# Side-chain swaps in a minibinder against a Lactobacillus iners protein

An arginine on a loop, with a pair of lysines close by, gives this site a distinctive positive charge. The target is a single-stranded DNA-binding protein from Lactobacillus iners, possibly just one domain of it, and the binder is a helical miniprotein of 93 residues. Nothing here is measured: all structures and outcomes are computed.

Target sequence: MSLADIVKKIENGEITQNNELPDGKYTTRLTAVAHNVPKGGNLDYLSFKFTVVDGEFKSRTIIMFPSLRETKKDGSPMSERFLANQIMMIKQIGEAVGLDVPNKCFLGDTESDNYHEIETTFNNPEYLGKLVSVKISTTPNKQHPENPWKNYEFEKVEEKADPFQETNNEIEVTEEDLPF

Starting binder: DEEEDEERTFSIAQKLINFFQDLLSALMEGEGKDDKDVLEEYFEKDEKKYKDDEEIDEVVQELKPKPNEDPEDLIDSLIEQMYDAEDSIADEE

Computed backbone of the complex, before any changes:
């Protein structure tokens, strides 16, 4: 394999395809919320897709898969703490885009019903495409320091006051016009 | 010793969830590409990430696309294994 082949693979994204974003805050847009229905298994899942809008990692994605599965594989109830954490993540994402996620999103007859309601609730131009600040942080894992715990937080992005800034040259000219 | 085994099980389950979420993310980012090609690229390039962990590497090798495997069946398998990891984490809480 030549260096030219390697460079071409990097340019085509074949070598840098996975989303290992370093810890930090990312300005993103919520670009997709989907109730996913795989063809072969009846194993529905929910996804929230965030696309980084600026900086070194522009166009990279962060996808969250919160689970609202109420029954473990052995038939026993899913942990209340586990489900509460999942619901809080979904509500945190909602708050970040100005959506107070209604309780009906979690009160459906089935897991699939809940995912469909969440998908419908978020797929509104008021919320879909909104800016979201996503914070990625790492917590030490004492048993496996090479594989630390990864945490995600979602916050509302405050709109900047300057969307119509015309040019910095006019500001500089204004300063030159100021007598001292 | 039983506390050490429980903490190790919890850590492994979290790594598996991260691995499965990475795979699902790669498939979703590969819009317009054949899912088999996306999976082959992922396993070829990111397998190294988990190679030093024997238990995770065993799962990674079992999930590698086989010549005649339907990508939809592999996606179902990924989701099922993610459920196993979620159950393990929920048990430790």
């Amino acid at each position: 394999m030549s260096l030219a082949d390697i460079v071409k693979k990097i340019e085509n994204g074949e070598i840098t395809q996975n989303n290992e974003l370093p810890d930090g805050k990312y300005t993103t847009r919520l670009t997709a919320v989907a109730h996913n229905v795989p063809k072969g298994g009846n194993l529905d899942y929910l996804s929230f897709k965030f696309t980084v809008v600026d900086g070194e990692f522009k166009s990279r994605t962060i996808i969250m898969f919160p689970s609202l599965r109420e029954t473990k594989k052995d038939g026993s109830p899913m942990s209340e703490r586990f489900l509460a954490n999942q619901i809080m993540m979904i509500k945190q994402i909602g708050e970040a885009v100005g959506l107070d996620v209604p309780n009906k999103c979690f009160l459906g007859d089935t897991e699939s019903d809940n995912y469909h309601e969440i998908e419908t609730t978020f797929n509104n131009p008021e919320y879909l495409g909104k800016l979201v600040s996503v914070k990625i942080s790492t917590t030490p894992n004492k048993q496996h320091p090479e594989n630390p715990w990864k945490n995600y937080e979602f916050e509302k992005v405050e709109e900047k006051a300057d969307p119509f800034q015309e040019t910095n040259n006019e500001i500089e000219v204004t300063e030159e016009d100021l007598p001292f | 010793d039983e506390e050490e085994d429980e903490e190790r099980t919890f850590s492994i389950a979290q790594k598996l969830i991260n691995f499965f979420q990475d795979l699902l993310s790669a498939l979703m980012e590969g819009e317009g590409k054949d899912d088999k090609d996306v999976l082959e690229e992922y396993f070829e390039k990111d397998e190294k990430k988990y190679k030093d962990d024997e238990e995770i590497d065993e799962v990674v090798q079992e999930l590698k696309p086989k010549p005649n495997e339907d990508p939809e069946d592999l996606i179902d398998s990924l989701i099922e294994q993610m459920y196993d990891a979620e159950d393990s984490i929920a048990d430790e809480e």

The binder's fourth helix lies along the target's Leu43, Arg69, Lys72 and Lys73, while its first helix runs from Ile63 and Phe65 toward Trp149. Each mutant is compared with the parent, the best design up to that point.

## 1. Y83E

The prediction for Y83E is that binding is down. In the parent, binder Tyr83 rests against the target's Leu43, Arg69 and Lys73, with a backbone hydrogen bond to Arg69. The mutant cannot be placed reliably on the target. Although glutamate complements the nearby charges, it probably cannot replace a ring lying against leucine and the aliphatic stems of basic side chains.

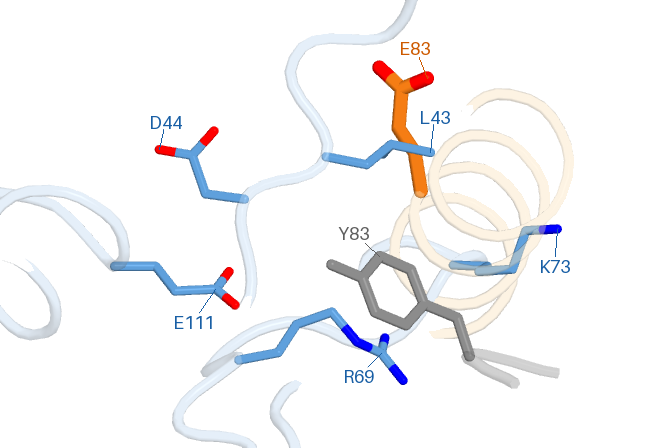
Y83E overlaid on the parent's pose, with the old side chain gray, the new one orange and target residues, including Leu43, Arg69 and Lys73, blue. Here and below, any dashes link polar atoms that lie close in one sampled model; the text follows the consensus of the predictions, so the two can differ.

## 2. E29L and E93N

With E29L and E93N, the modelled complex seems more loosely bound. In the parent, binder Glu29 hydrogen-bonds to target Thr61, while Glu93, in the binder's tail, hydrogen-bonds to target Ser79 and touches Arg81. Leucine has no polar side-chain group, and asparagine is shorter and uncharged. Either could matter, but the mutant's position is too uncertain to say.

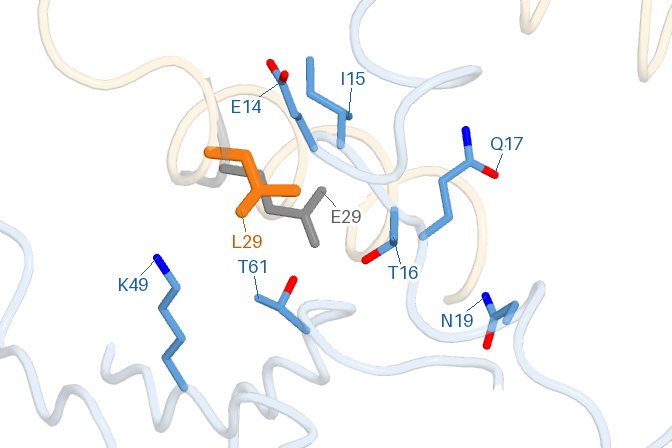
E29L near target Lys49 and Thr61.

## 3. E72D and Y83W

The mutant carrying E72D and Y83W is predicted to bind about as tightly as the parent, which is retained. Binder Asp72 still touches target Lys39, and Trp83 reproduces the tyrosine's contacts, although binder Glu80 loses its salt bridge to target Lys73. Position 83 apparently has room for a larger ring.

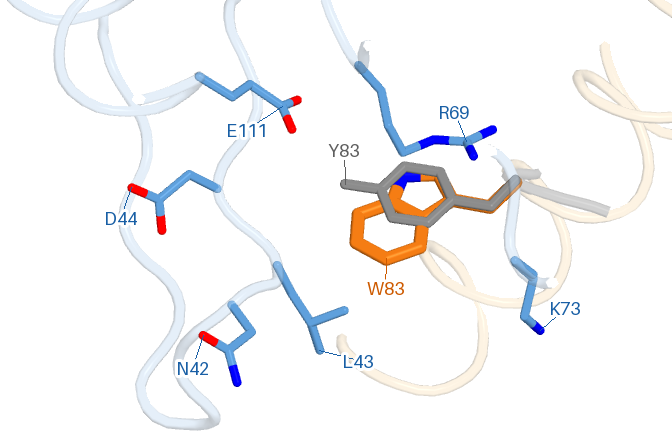
Y83W among target Leu43, Arg69 and Lys73.

## 4. E72W and A90R

For E72W with A90R, predicted binding deteriorates. The parent sets Glu72 against target Lys39 and Ala90 against target Phe82, but no dependable arrangement emerges for the mutant. Both swaps add bulk and make the binder less negative beside a basic surface, so neither can be singled out.

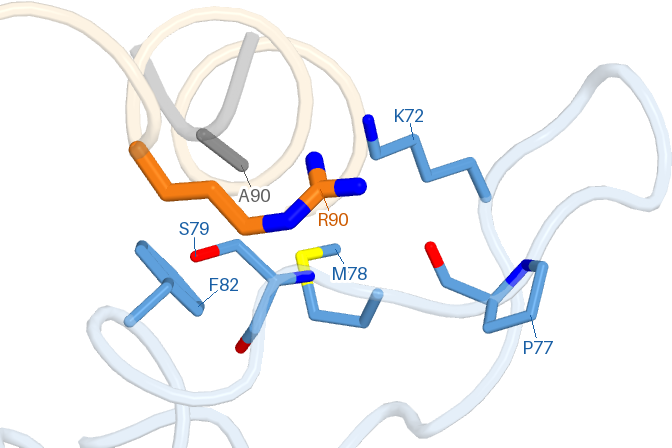
A90R overlaid on the parent's pose, near target Lys72, Ser79 and Phe82.

## 5. Y83H

Under Y83H, computed affinity goes up, and this mutant becomes the parent. Binder His83 keeps the packing and backbone hydrogen bond with target Arg69, but in this model no longer touches Leu43 or Lys73. The binder shifts: its Ile79 reaches target Pro38 and its Glu80 gains a backbone hydrogen bond with Lys73, while Asp76 stops packing against target Gly40. A compact ring may let the helix settle better than tyrosine or tryptophan does, while preserving the flat surface that glutamate lacks.

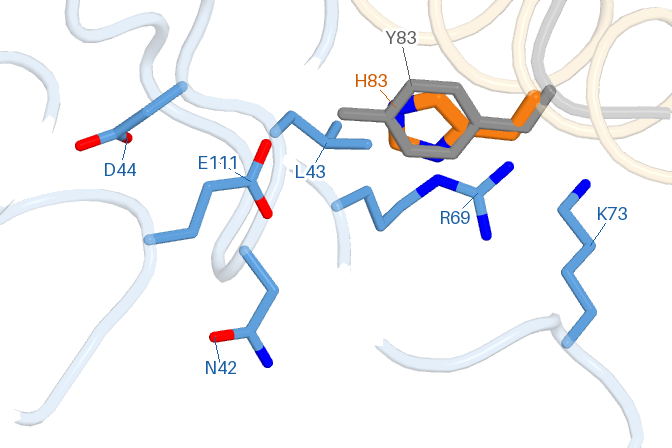
Y83H beside target Leu43, Arg69 and Lys73.

## 6. E72L

The computed verdict on E72L is that binding is down. In the current parent, binder Glu72 both touches target Lys39 and forms a salt bridge with it. Leucine cannot pair with that charge, which plausibly explains the decline, although the mutant's placement is unresolved.

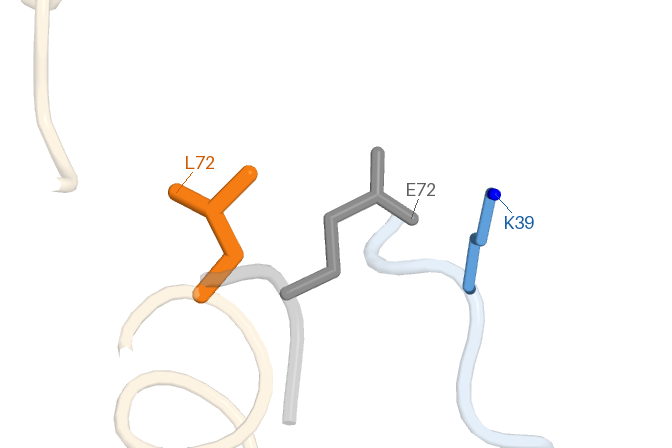
E72L overlaid on the parent's pose, next to target Lys39.

## 7. Q14K and Y42R

With Q14K and Y42R, the modelled complex seems far more tightly bound, and both swaps are carried forward. Binder Gln14 lies against target Trp149, whereas Lys14 has no lasting partner; nor does either residue at position 42, in the second helix.

The binder moves, and its Glu7 gains hydrogen bonds to target Asn147 and the backbone of Glu146, despite approaching that residue's negative charge. Binder Glu86 gives up target Ser67 and Phe82. The benefit seems indirect, perhaps a reseating of the first helix, and cannot be assigned to either swap alone.

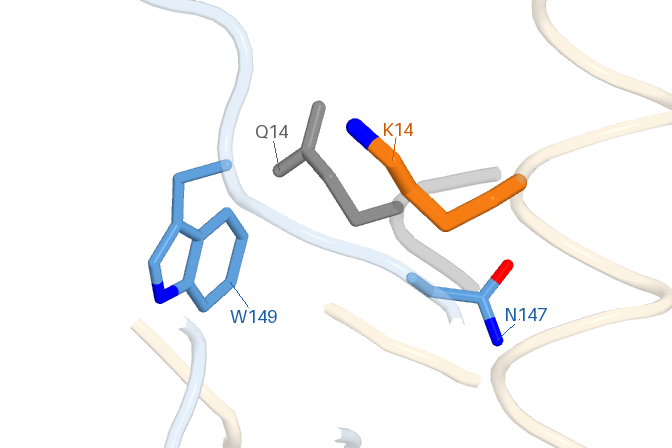
Q14K near target Asn147 and Trp149.

## 8. K15I and E72D

The mutant with K15I and E72D is expected to bind less tightly than the parent. Binder Lys15 has no persistent contact, whereas Ile15 meets target His144 and Asn147. Binder Asp72 trades target Lys39 for a backbone hydrogen bond with Gly40. The binder shifts, and its Glu7 loses target His144 and the Glu146 backbone. The new packing may come at the expense of these polar contacts, though the two swaps are not separated.

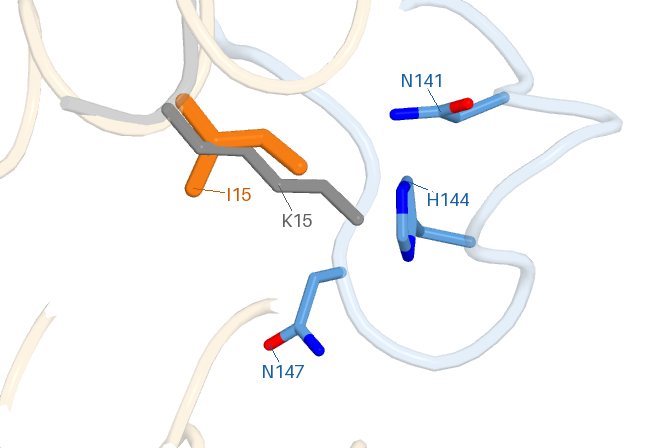
K15I near target Asn141, His144 and Asn147, with the parent overlaid on the mutant's pose.

## 9. E72D and I79L

For E72D with I79L, predicted binding persists essentially unchanged, so the parent stays. Binder Leu79 keeps target Leu43 and Tyr45 but releases Pro38. Binder Asp72 now touches that proline as well as Lys39, and hydrogen-bonds to the lysine's backbone. Meanwhile, binder Asp76 loses target Gly40 and Leu43. Gains and losses seem to cancel.

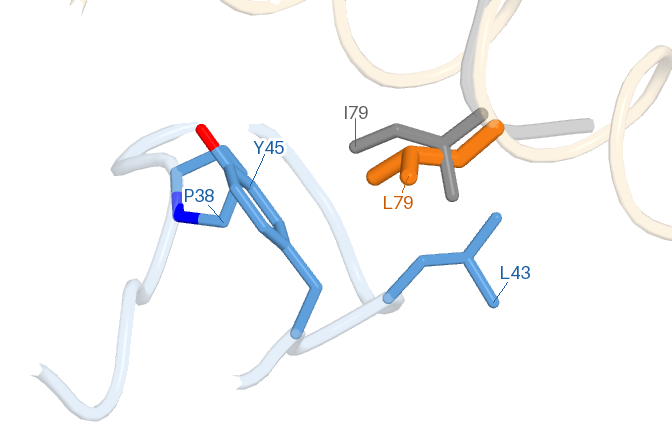
I79L with target Pro38, Leu43 and Tyr45.

## 10. I79L and H83Y

Under I79L and H83Y, computed affinity goes down. In this parent, His83 touches target Leu43, Arg69 and Lys73. The restored tyrosine instead lies against Ser67, Arg69 and Phe82 and hydrogen-bonds to the Phe65 backbone. Binder Leu79 moves from target Pro38 and Leu43 toward Phe65, keeping Tyr45, and binder Glu7 loses target His144. The result agrees with the earlier preference for histidine, although I79L may contribute.

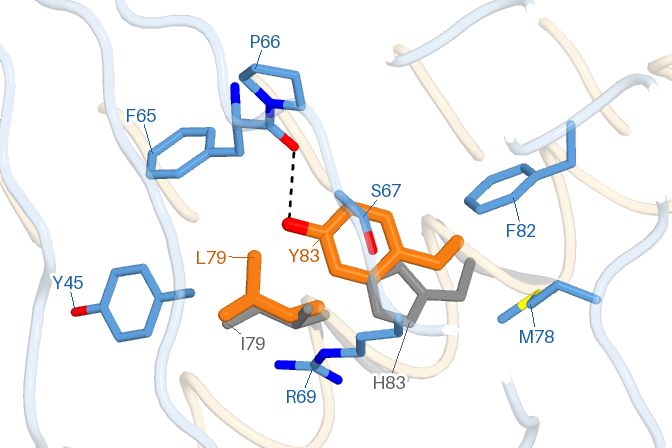
H83Y and I79L near target Tyr45, Phe65, Arg69 and Phe82, with the parent overlaid on the mutant's pose.

## 11. Y50F and D87N

The prediction for Y50F with D87N is that binding is sharply down. Binder Tyr50 has no regular contact with the target. Binder Asp87, by contrast, forms a salt bridge with target Arg69, touches Lys72 and hydrogen-bonds to the Lys73 backbone. The mutant has no trustworthy placement. The lost charge is the likelier cause, but this pair cannot establish that.

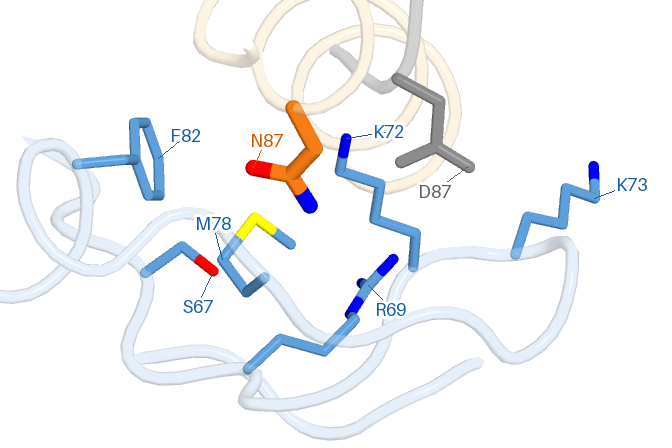
D87N near target Arg69, Lys72 and Lys73.

## 12. I17T

With I17T, the modelled complex seems far more loosely bound. Neither residue at binder position 17 holds a contact with the target, so direct interactions do not explain the result. The binder nevertheless shifts: its Glu7 loses target His144 and the Glu146 backbone, and its Asp22 approaches the like charge of target Glu20. A smaller, more polar residue may weaken the internal packing that positions the first helix.

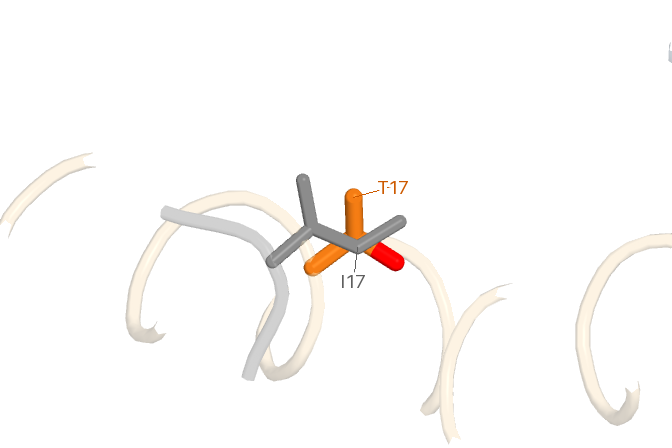
I17T, with the parent overlaid on the mutant's pose and no target residue close enough to draw.

## 13. E93L

The E93L mutant is predicted to bind less tightly than the parent. Binder Glu93 here hydrogen-bonds to target Asn85, makes a backbone hydrogen bond with Arg81 and touches Trp149. Leucine simply rests against Arg81 and Phe82, and binder Glu7 also loses its hydrogen bonds to the target's His144 loop. A long acidic side chain seems to secure the tail better, consistent with the earlier mutant containing E93N.

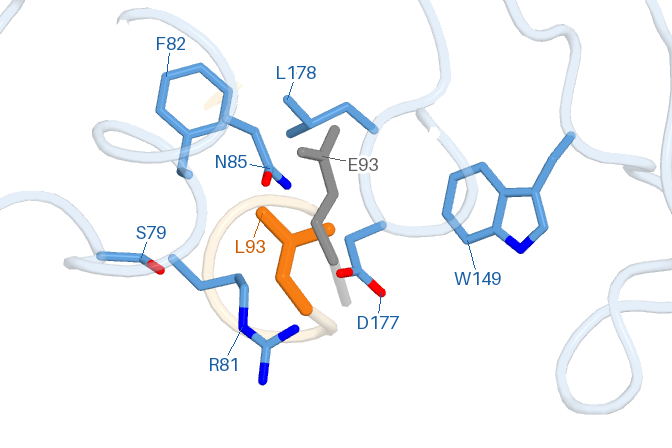
E93L among target Arg81, Phe82, Asn85 and Trp149.

## 14. D87N

For D87N alone, predicted binding deteriorates severely, and the binder again cannot be positioned with confidence. Asparagine is close to aspartate in size and can still form hydrogen bonds, but cannot make the salt bridge to target Arg69. Charge therefore appears decisive, and this swap suffices for a large loss without Y50F.

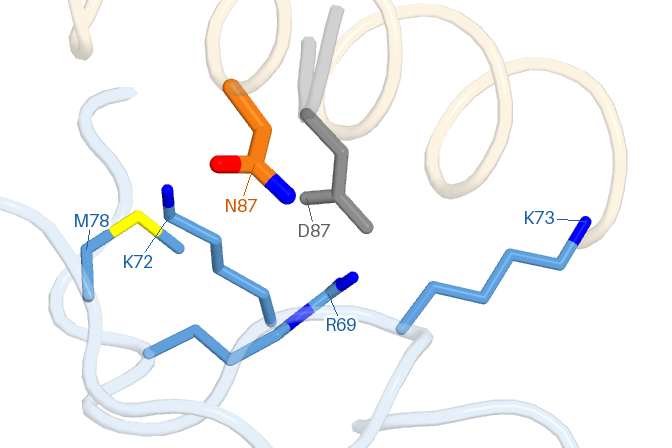
D87N with target Arg69, Lys72, Lys73 and Met78.

## 15. D91I

Under D91I, computed affinity goes down steeply. Binder Asp91 forms a salt bridge with target Lys72, which isoleucine only grazes. The binder shifts and gains packing against target Thr61, Ile63 and Trp149, but its Glu7 loses hydrogen bonds to His144 and Glu146. The added packing apparently cannot replace the charge pair and these bonds.

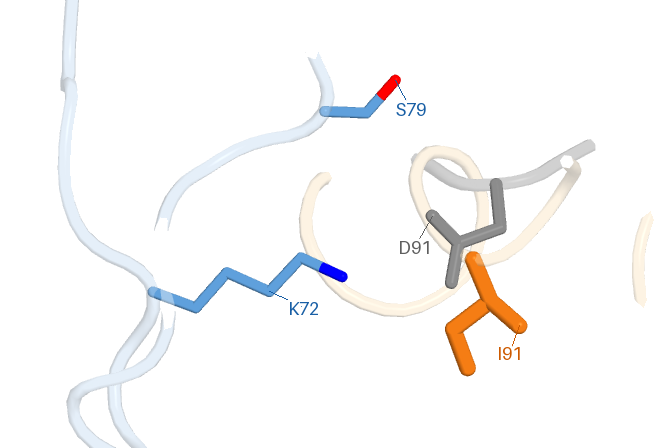
D91I beside target Lys72 and Ser79.

## The resulting design

The best design is mutant 7, carrying Q14K, Y42R and the inherited Y83H. It is predicted to bind far better than the starting binder, and its interface is modelled with confidence.

Final binder: DEEEDEERTFSIAKKLINFFQDLLSALMEGEGKDDKDVLEERFEKDEKKYKDDEEIDEVVQELKPKPNEDPEDLIDSLIEQMHDAEDSIADEE

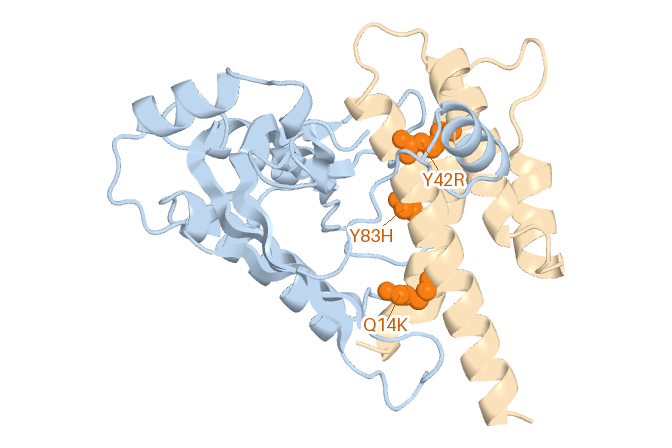
The final complex, with the target pale blue, the binder pale orange and side chains that differ from the start as orange spheres.

## What the target wants

The predictions favor an acidic fourth helix, above all Asp87 facing target Arg69 and Asp91 facing Lys72. They also favor an acid at binder position 72, beside target Lys39, and glutamate at 93. Position 83 suits a ring, preferably histidine, and position 79 takes an aliphatic residue against target Tyr45.

In the first helix, binder Leu24 and Met28 cover target Tyr45 and Phe65, and Glu7 hydrogen-bonds to the His144 loop, although none of the three is tested directly. Away from direct contact, the predictions favor keeping Ile17 and the Lys14 and Arg42 pair.

The swaps to avoid are those that neutralize the interface acids, put glutamate at 83 or make position 17 small and polar. Extra hydrophobic contact is a poor bargain in these models when it displaces salt bridges or hydrogen bonds.